Mutations in a nanobody against biotin carboxyl carrier protein

The target was the bacterial biotin carboxyl carrier protein of acetyl-CoA carboxylase.

Target sequence: MSTTHDVTSPLPGTFYRAESPSSPPFVEVGASVSVGDTVGLVEVMKMFNPVTAEVAGTVVEICVESEDTVDAGDVLMRVEEG

Starting nanobody, numbered sequentially along the chain: QVQLVESGGGLVQPGGSLRLSCAASGFTSDNIIFAWFRQAPGKEREGVSWLWVGGDITTYVDSVKDRFTISRHNANNTVYLQMNMLKPEDTAIYYCAAIEYDPERRGEPSEVYWGQGTQVTVSS

Predicted structure:
């Protein structure tokens, strides 16, 4: 039985899936991640906070899109451990 | 009335340290990010570090990571920026800011408050 971990926003702001508009997203559904991998950004007043994976696993759902506003604690994506 | 008052700036040699303080008053909620911004001559004001009060979470821009530390004392509502291993490119006016969020408007700031700024000069 696998465990699904929610990746949540550390602070309120604007979510981005990529480093820049011309860059590919940090992750897609099906991507493998390791602990510490950047999986998104949350921007506050032009300051970008990297969102990192806290578990190793596979991205199974992406819950928000680039330019969506988020609150602290909002689920951004889900990772299946293992 | 919200007020932010910075202090602790000055002239320091490269490799030196300074601790900036921001005395914050007049807030009625914890839905706030405290931040330090800086503006070097001829440049736009840029973020340096921020602290989400609700989760006690801190973040830094890459150029200051491992050299600067943001912290907050809850009892006196003072925000600090400890700056170590200072470089000439850190020379700027440093501003304390508070970004207040409305829980009804997800992720949108309702108010932004600024201090007057304190000058940091790193020169030999």
């Amino acid at each position: 039985m696998s465990t699904t971990h929610d990746v949540t926003s550390p602070l309120p702001g604007t979510f981005y899936r990529a480093e820049s508009p011309s860059s590919p997203p940090f992750v897609e559904v099906g991507a493998s991640v390791s602990v510490g991998d950047t999986v998104g950004l949350v921007e506050v007043m032009k300051m970008f906070n990297p969102v990192t994976a806290e578990v190793a696993g596979t991205v199974v759902e992406i819950c928000v899109e680039s330019e969506d506003t988020v609150d602290a604690g909002d689920v951004l994506m889900r990772v299946e451990e293992g | 009335q919200v007020q932010l008052v910075e202090s602790g700036g000055g002239l320091v040699q490269p490799g030196g340290s300074l601790r900036l303080s921001c005395a914050a008053s007049g807030f009625t909620s914890d839905n706030i990010i405290f931040a330090w911004f800086r503006q070097a001559p001829g440049k736009e004001r840029e973020g340096v570090s921020w602290l989400w009060v609700g989760g006690d979470i801190t973040t830094y821009v890459d150029s200051v990571k491992d050299r600067f530390t943001i912290s907050r004392h809850n009892a006196n509502n003072t925000v600090y920026l400890q700056m170590n291993m200072l470089k000439p490119e850190d020379t700027a006016i440093y501003y304390c800011a508070a970004i207040e969020y409305d829980p009804e408007r997800r992720g949108e700031p309702s108010e932004v408050y600024w201090g007057q700024g304190t000058q940091v000069t790193v020169s030999s």

All structures and effects below were computed rather than measured, and real binding may differ.

1. The first mutation was V112I, in binder CDR3, where the valine rested against target M45. Carrying V112I, the binder was predicted to attach about as firmly as the starting design. I112 touched the same methionine, so the extra methylene apparently fitted without adding anything useful. The starting design remained the parent.

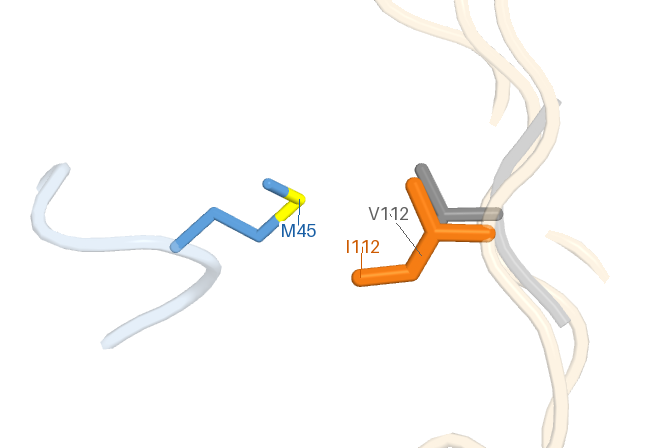
V112I beside target M45, with the old side chain in gray, the new one in orange and the target in blue. Each close-up shows one of several predicted models, with close polar atoms joined by dashes; some don't hold up in repeat predictions, and the text doesn't count them.

2. V112A shortened the same side chain next to target M45. If this mutation were made, the prediction indicated, binding would probably be compromised. The mutant could not be placed on the target with confidence. Since valine and isoleucine both served, this design likely needed more hydrophobic bulk against M45 than a methyl group could supply. The parent was kept.

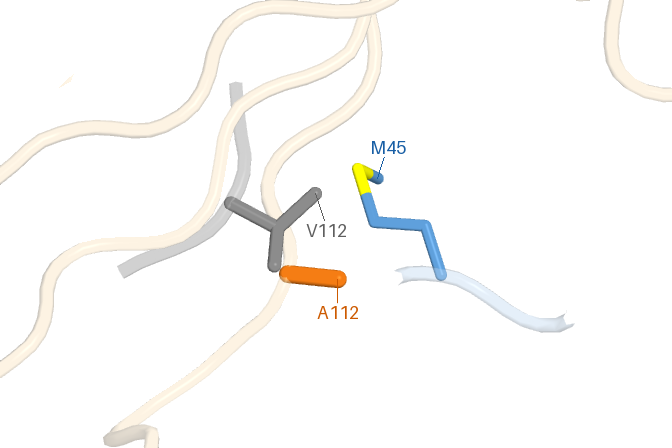
V112A beside target M45.

3. W50I replaced a CDR2 tryptophan that lay against target M47 and N49. In this variant, the modelled interaction was strengthened. I50 kept M47, left N49 and reached target V44, while binder I33 lost target L11. A compact, branched side chain may have fitted the hydrophobic strand residues better than the broad indole ring. This mutant became the parent.

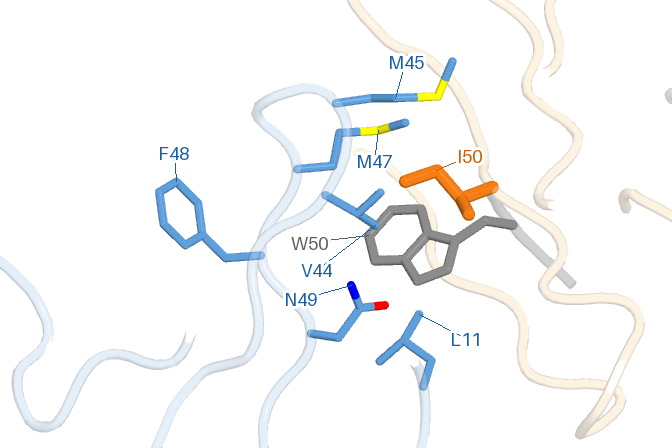
W50I with target L11, V44, M45, M47, F48 and N49.

4. Y101F and R106K were combined in CDR3. Y101 had touched target P12, and R106 had formed a salt bridge with target D74. The pair seemed to enhance predicted affinity. F101 stayed on P12 without needing the hydroxyl. K106 preserved the salt bridge, lay along target T69, V70 and D71, and made a backbone hydrogen bond to T69, although binder I50 lost target V44. The flexible lysine may have settled more closely on this acidic patch, but its effect could not be separated from that of F101. Both were carried forward.

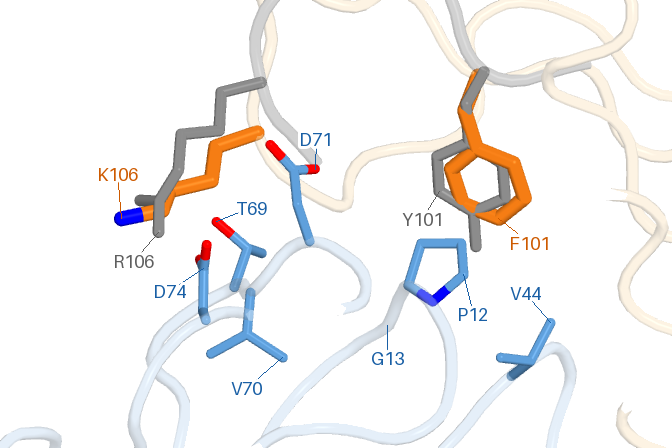
Y101F and R106K with target P12, G13, V44, T69, V70, D71 and D74.

5. V112I was made in the new parent, where the valine still touched target M45. The computed outcome for binding was essentially no change. I112 held that contact, and binder I33 lost target P12. Again the longer side chain seemed to offer no net advantage, and the parent was retained.

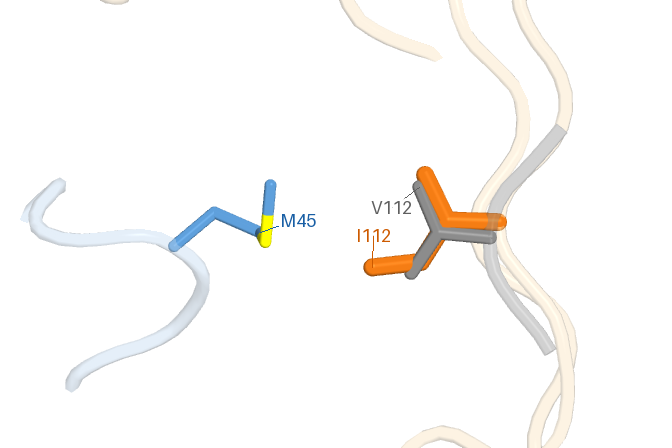
V112I next to target M45.

6. This mutant combined I57Y and T59W in CDR2 with I99A in CDR3. I57 had touched target P10, T59 had contacted and hydrogen-bonded to target N49, and I99 had rested on target M45. Carrying these mutations, the binder was expected to attach more firmly. Y57 spread across target P10, L11 and N49, hydrogen-bonding to the last. W59 covered target M47 and N49, and A99 still reached M45. Elsewhere, binder A35 met M45 and binder F37 met M47, while binder V112 lost M45. The aromatic rings probably buried more surface, and the alanine may have let M45 sit nearer the framework, though no mutation was tested alone. All three entered the parent.

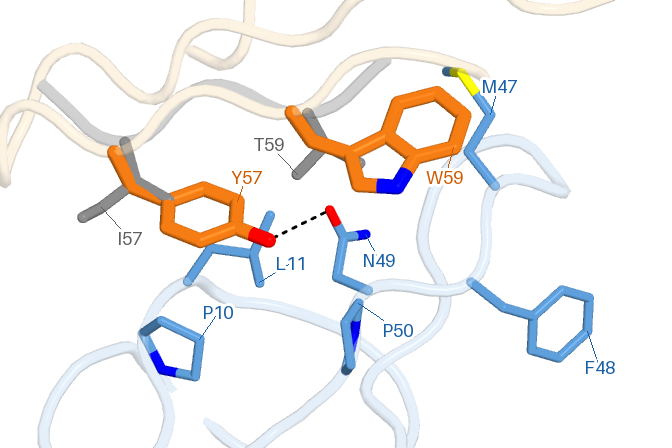
I57Y and T59W with target P10, L11, M47, F48, N49 and P50.

7. Y57L was paired with K106H. The tyrosine had spanned target P10, L11 and N49, and the lysine had lain along target T69 to D71 and paired with D74. If both were made, modelled binding would probably be severely compromised. L57 kept P10 and L11 but no longer touched or hydrogen-bonded to N49. H106 hydrogen-bonded to T69, D71 and D74, yet lost the salt bridge and target V70. Histidine is mostly neutral at physiological pH, so its hydrogen bonds may have been a poor substitute for a charge. Either mutation could have been responsible, and neither was kept.

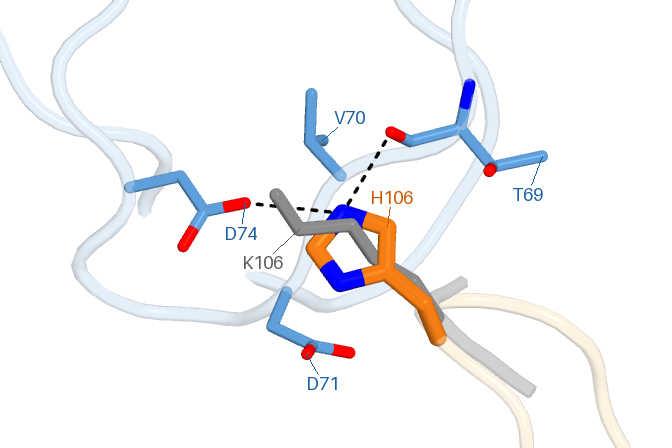
K106H with target T69, V70, D71 and D74.

8. I33Y in CDR1 was combined with I50L and W52N in CDR2. I33 had touched target P12 and V44, I50 had touched target M47, and W52 had covered target L11, P12 and A72. In this variant, the predicted interaction was greatly weakened. Y33 lay on L11 and P12, L50 stayed on M47, and N52 found no stable partner. Binder F101 gained V44, but binder A35 lost target M45, Y57 stopped packing against target N49, and K106 lost its backbone hydrogen bond to target T69. Exchanging a large ring for a small polar group at 52 was a plausible cause, though not isolated here. The parent stood.

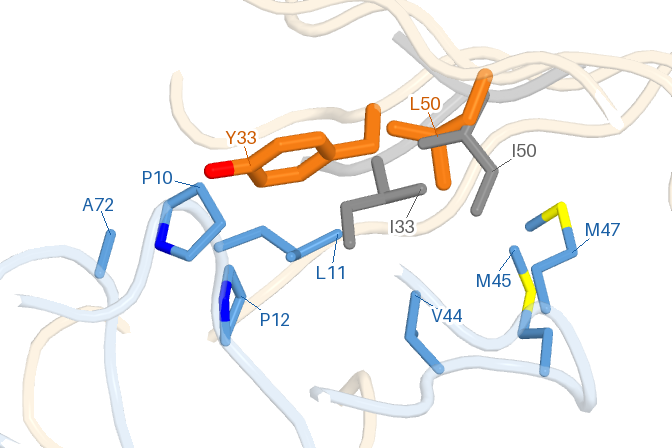
I33Y and I50L with target P10, L11, P12, V44, M45, M47 and A72.

9. Y57I, F101Y and R105E were made together. Y57 had contacted target P10, L11 and N49, F101 had touched target P12, and R105 in CDR3 had no consistent target contact. The set seemed to diminish predicted affinity sharply. No reliable binding arrangement emerged, so new contacts could not be read. Two mutations restored starting residues, perhaps undoing earlier gains, and R105E reversed a charge beside K106, where it might have been repelled by target D71 and D74. These explanations remained untested, and the mutant was dropped.

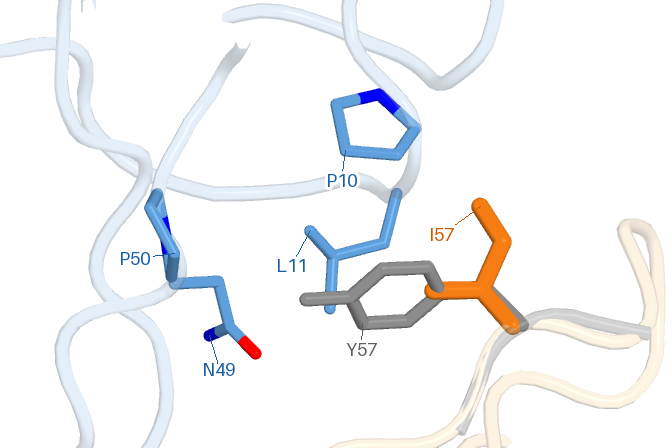
Y57I with target P10, L11, N49 and P50, shown with the mutant superimposed on the parent's pose.

10. G54P changed a CDR2 glycine that made no lasting contact with the target. The computed outcome for binding was an improvement. P54 made no lasting contact either, while binder I50 gained target L11 and binder A35 lost target M45. These shifts did not clearly explain the result. Proline restricts the backbone and may have steadied the loop carrying W52 and Y57. This mutant became the parent.

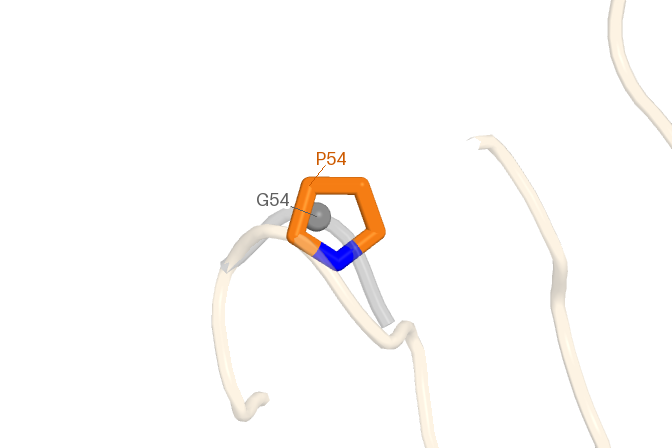
G54P, with no target residue close enough to be drawn.

11. The next mutant carried W52N, Y57H and F101W. W52 had covered target L11, P12 and A72, Y57 had bridged target P10, L11 and N49, and F101 had rested on P12. With these mutations, the binder was predicted to attach far less firmly. N52 touched L11 and hydrogen-bonded to the P10 backbone, H57 kept P10 and L11 but lost N49, and W101 reached P12 and A72. Binder E108 gained target V44 and V112 regained target M45. However, binder I33 lost V44, and K106 lost target V70 and its backbone hydrogen bond to target T69. The new contacts apparently could not make up for the smaller CDR2 side chains, although the individual effects were unresolved. The parent was kept.

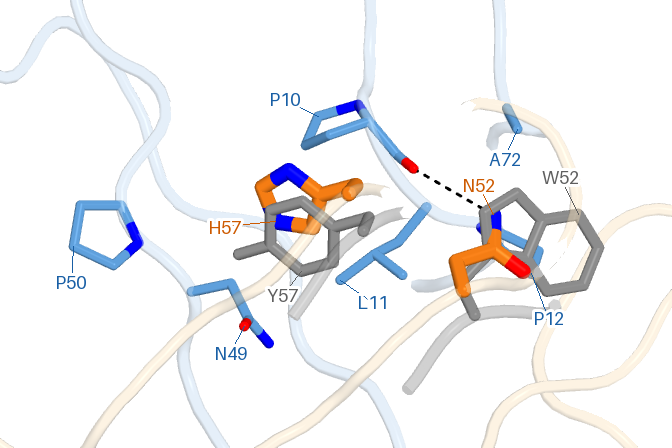
W52N and Y57H with target P10, L11, P12, N49, P50 and A72.

12. E108V replaced a CDR3 glutamate that leaned on target T69. If this mutation were made, predicted binding would probably be almost untouched. V108 also lay against T69, suggesting that this contact did not depend on the charge. The parent retained E108.

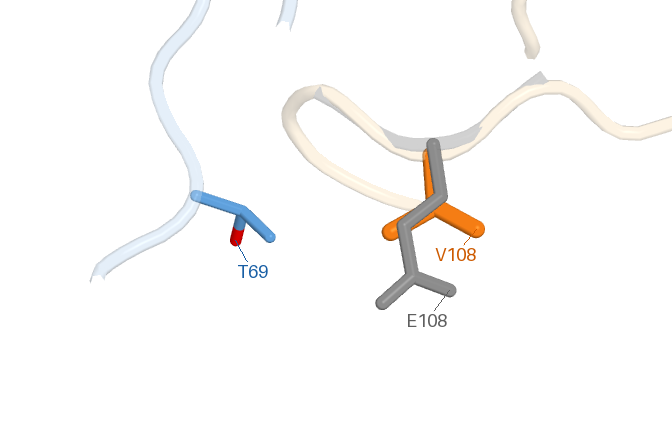
E108V beside target T69.

13. W52S alone replaced the tryptophan covering target L11, P12 and A72. In this variant, the modelled interaction was greatly weakened. S52 only grazed target P10 and L11, and binder I33 picked up L11. This single mutation showed that position 52 mattered in its own right, probably because the indole shielded a nonpolar patch that serine left exposed. That reading also fitted both mutants containing W52N. W52 stayed.

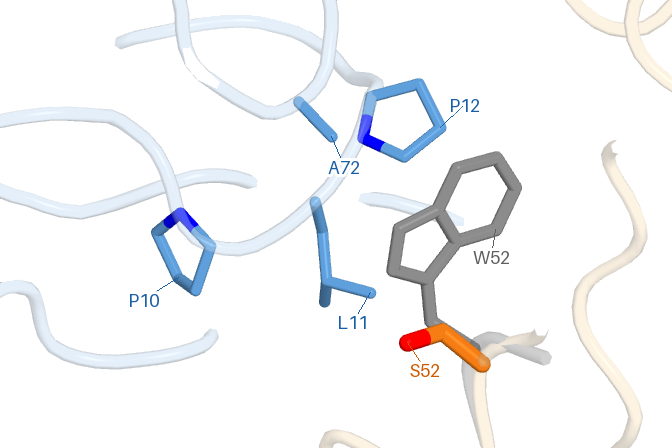
W52S with target P10, L11, P12 and A72.

14. V112I was tested in the current parent, whose valine only brushed target M45. The mutation seemed to leave predicted affinity intact. I112 restored a fuller contact with M45, and binder I33 also reached it. As before, isoleucine was tolerated without evident benefit, so the parent was unchanged.

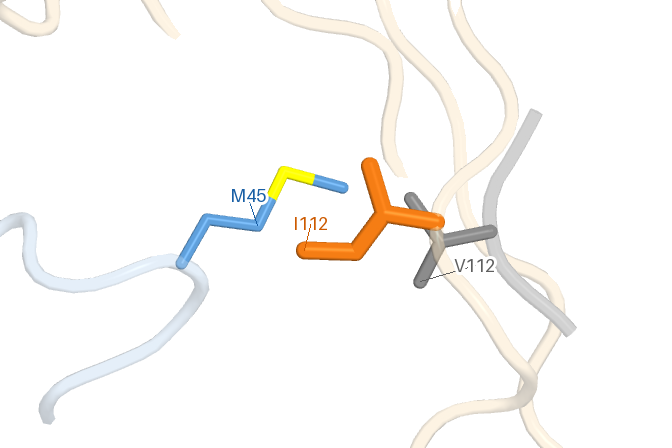
V112I alongside target M45.

15. I33V was combined with E108V. I33 had touched target P12 and V44, and E108 had touched target T69. The computed outcome for binding was little or no change. V33 kept P12 and traded V44 for target M45, while V108 stayed on T69. Binder F101 picked up V44 and A99 met M45, but I50 lost target L11. Neighboring hydrophobic residues appeared to share out much the same surface. Neither mutation was adopted.

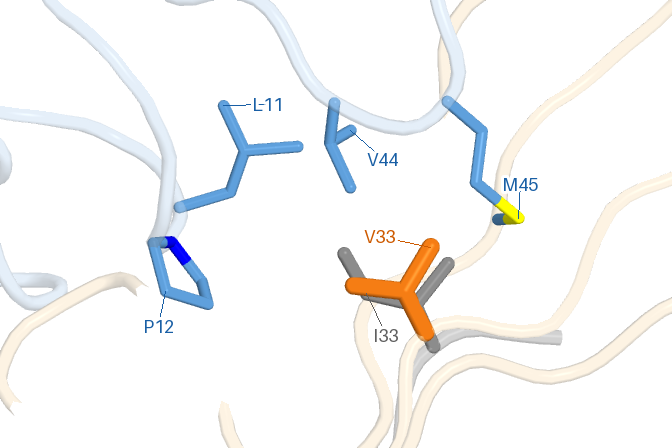
I33V with target L11, P12, V44 and M45.

16. W52L and Y57R in CDR2 were combined with G107D in CDR3. W52 had covered target L11, P12 and A72, Y57 had contacted target P10, L11 and N49, and G107 had made a backbone hydrogen bond to target D71. Carrying these mutations, the binder was expected to attach far less firmly. Its position on the target became uncertain. Removing both rings and placing an aspartate near D71 could each have hurt, but their effects were not separable. The mutant was discarded.

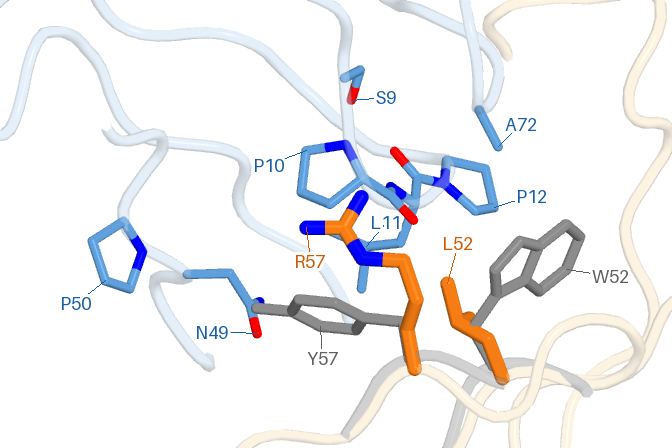
W52L and Y57R with target S9, P10, L11, P12, N49, P50 and A72, shown with the mutant superimposed on the parent's pose.

The best design overall was mutant 10, which carried W50I, G54P, I57Y, T59W, I99A, Y101F and R106K. Its interface was modelled with confidence, and its predicted binding was far better than that of the starting design.

Final sequence: QVQLVESGGGLVQPGGSLRLSCAASGFTSDNIIFAWFRQAPGKEREGVSILWVPGDYTWYVDSVKDRFTISRHNANNTVYLQMNMLKPEDTAIYYCAAAEFDPERKGEPSEVYWGQGTQVTVSS

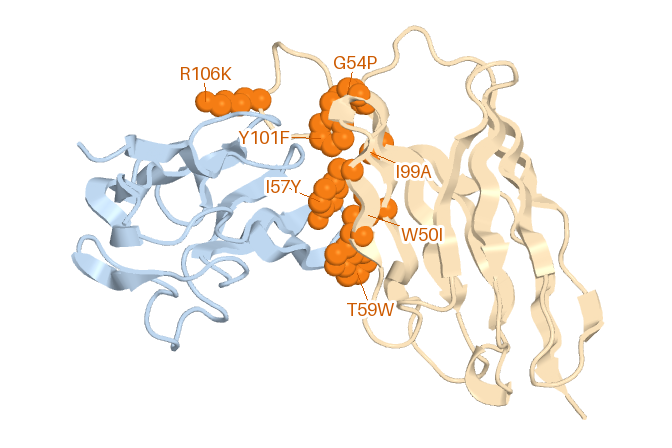
The whole final complex, with the target in pale blue, the binder in pale orange and the side chains that differ from the start as orange spheres.

The predictions favored aromatic cover for the target's P10 to P12 loop. Binder W52, over target L11, P12 and A72, had the clearest support. Binder Y57 added ring surface and a hydrogen bond to target N49, and F101 rested on P12. For target V44, M45 and M47, they favored a close hydrophobic fit from binder I33, F37, I50 and W59, with isoleucine preferred to tryptophan at 50. At the target's T69 to D74 patch, they favored binder K106, with a positive charge for D74 and a backbone hydrogen bond to T69, followed by G107, whose backbone bonded to D71. Proline at binder position 54 helped without a steady contact of its own, whereas valine at 108 and isoleucine at 112 made little difference.

The predictions argued most directly against a small polar residue at binder position 52 and, in the starting design, against alanine at 112. They also disfavored replacing Y57, removing the charge at 106, and putting acidic residues at 105 or 107, although those mutations were only tested in combinations.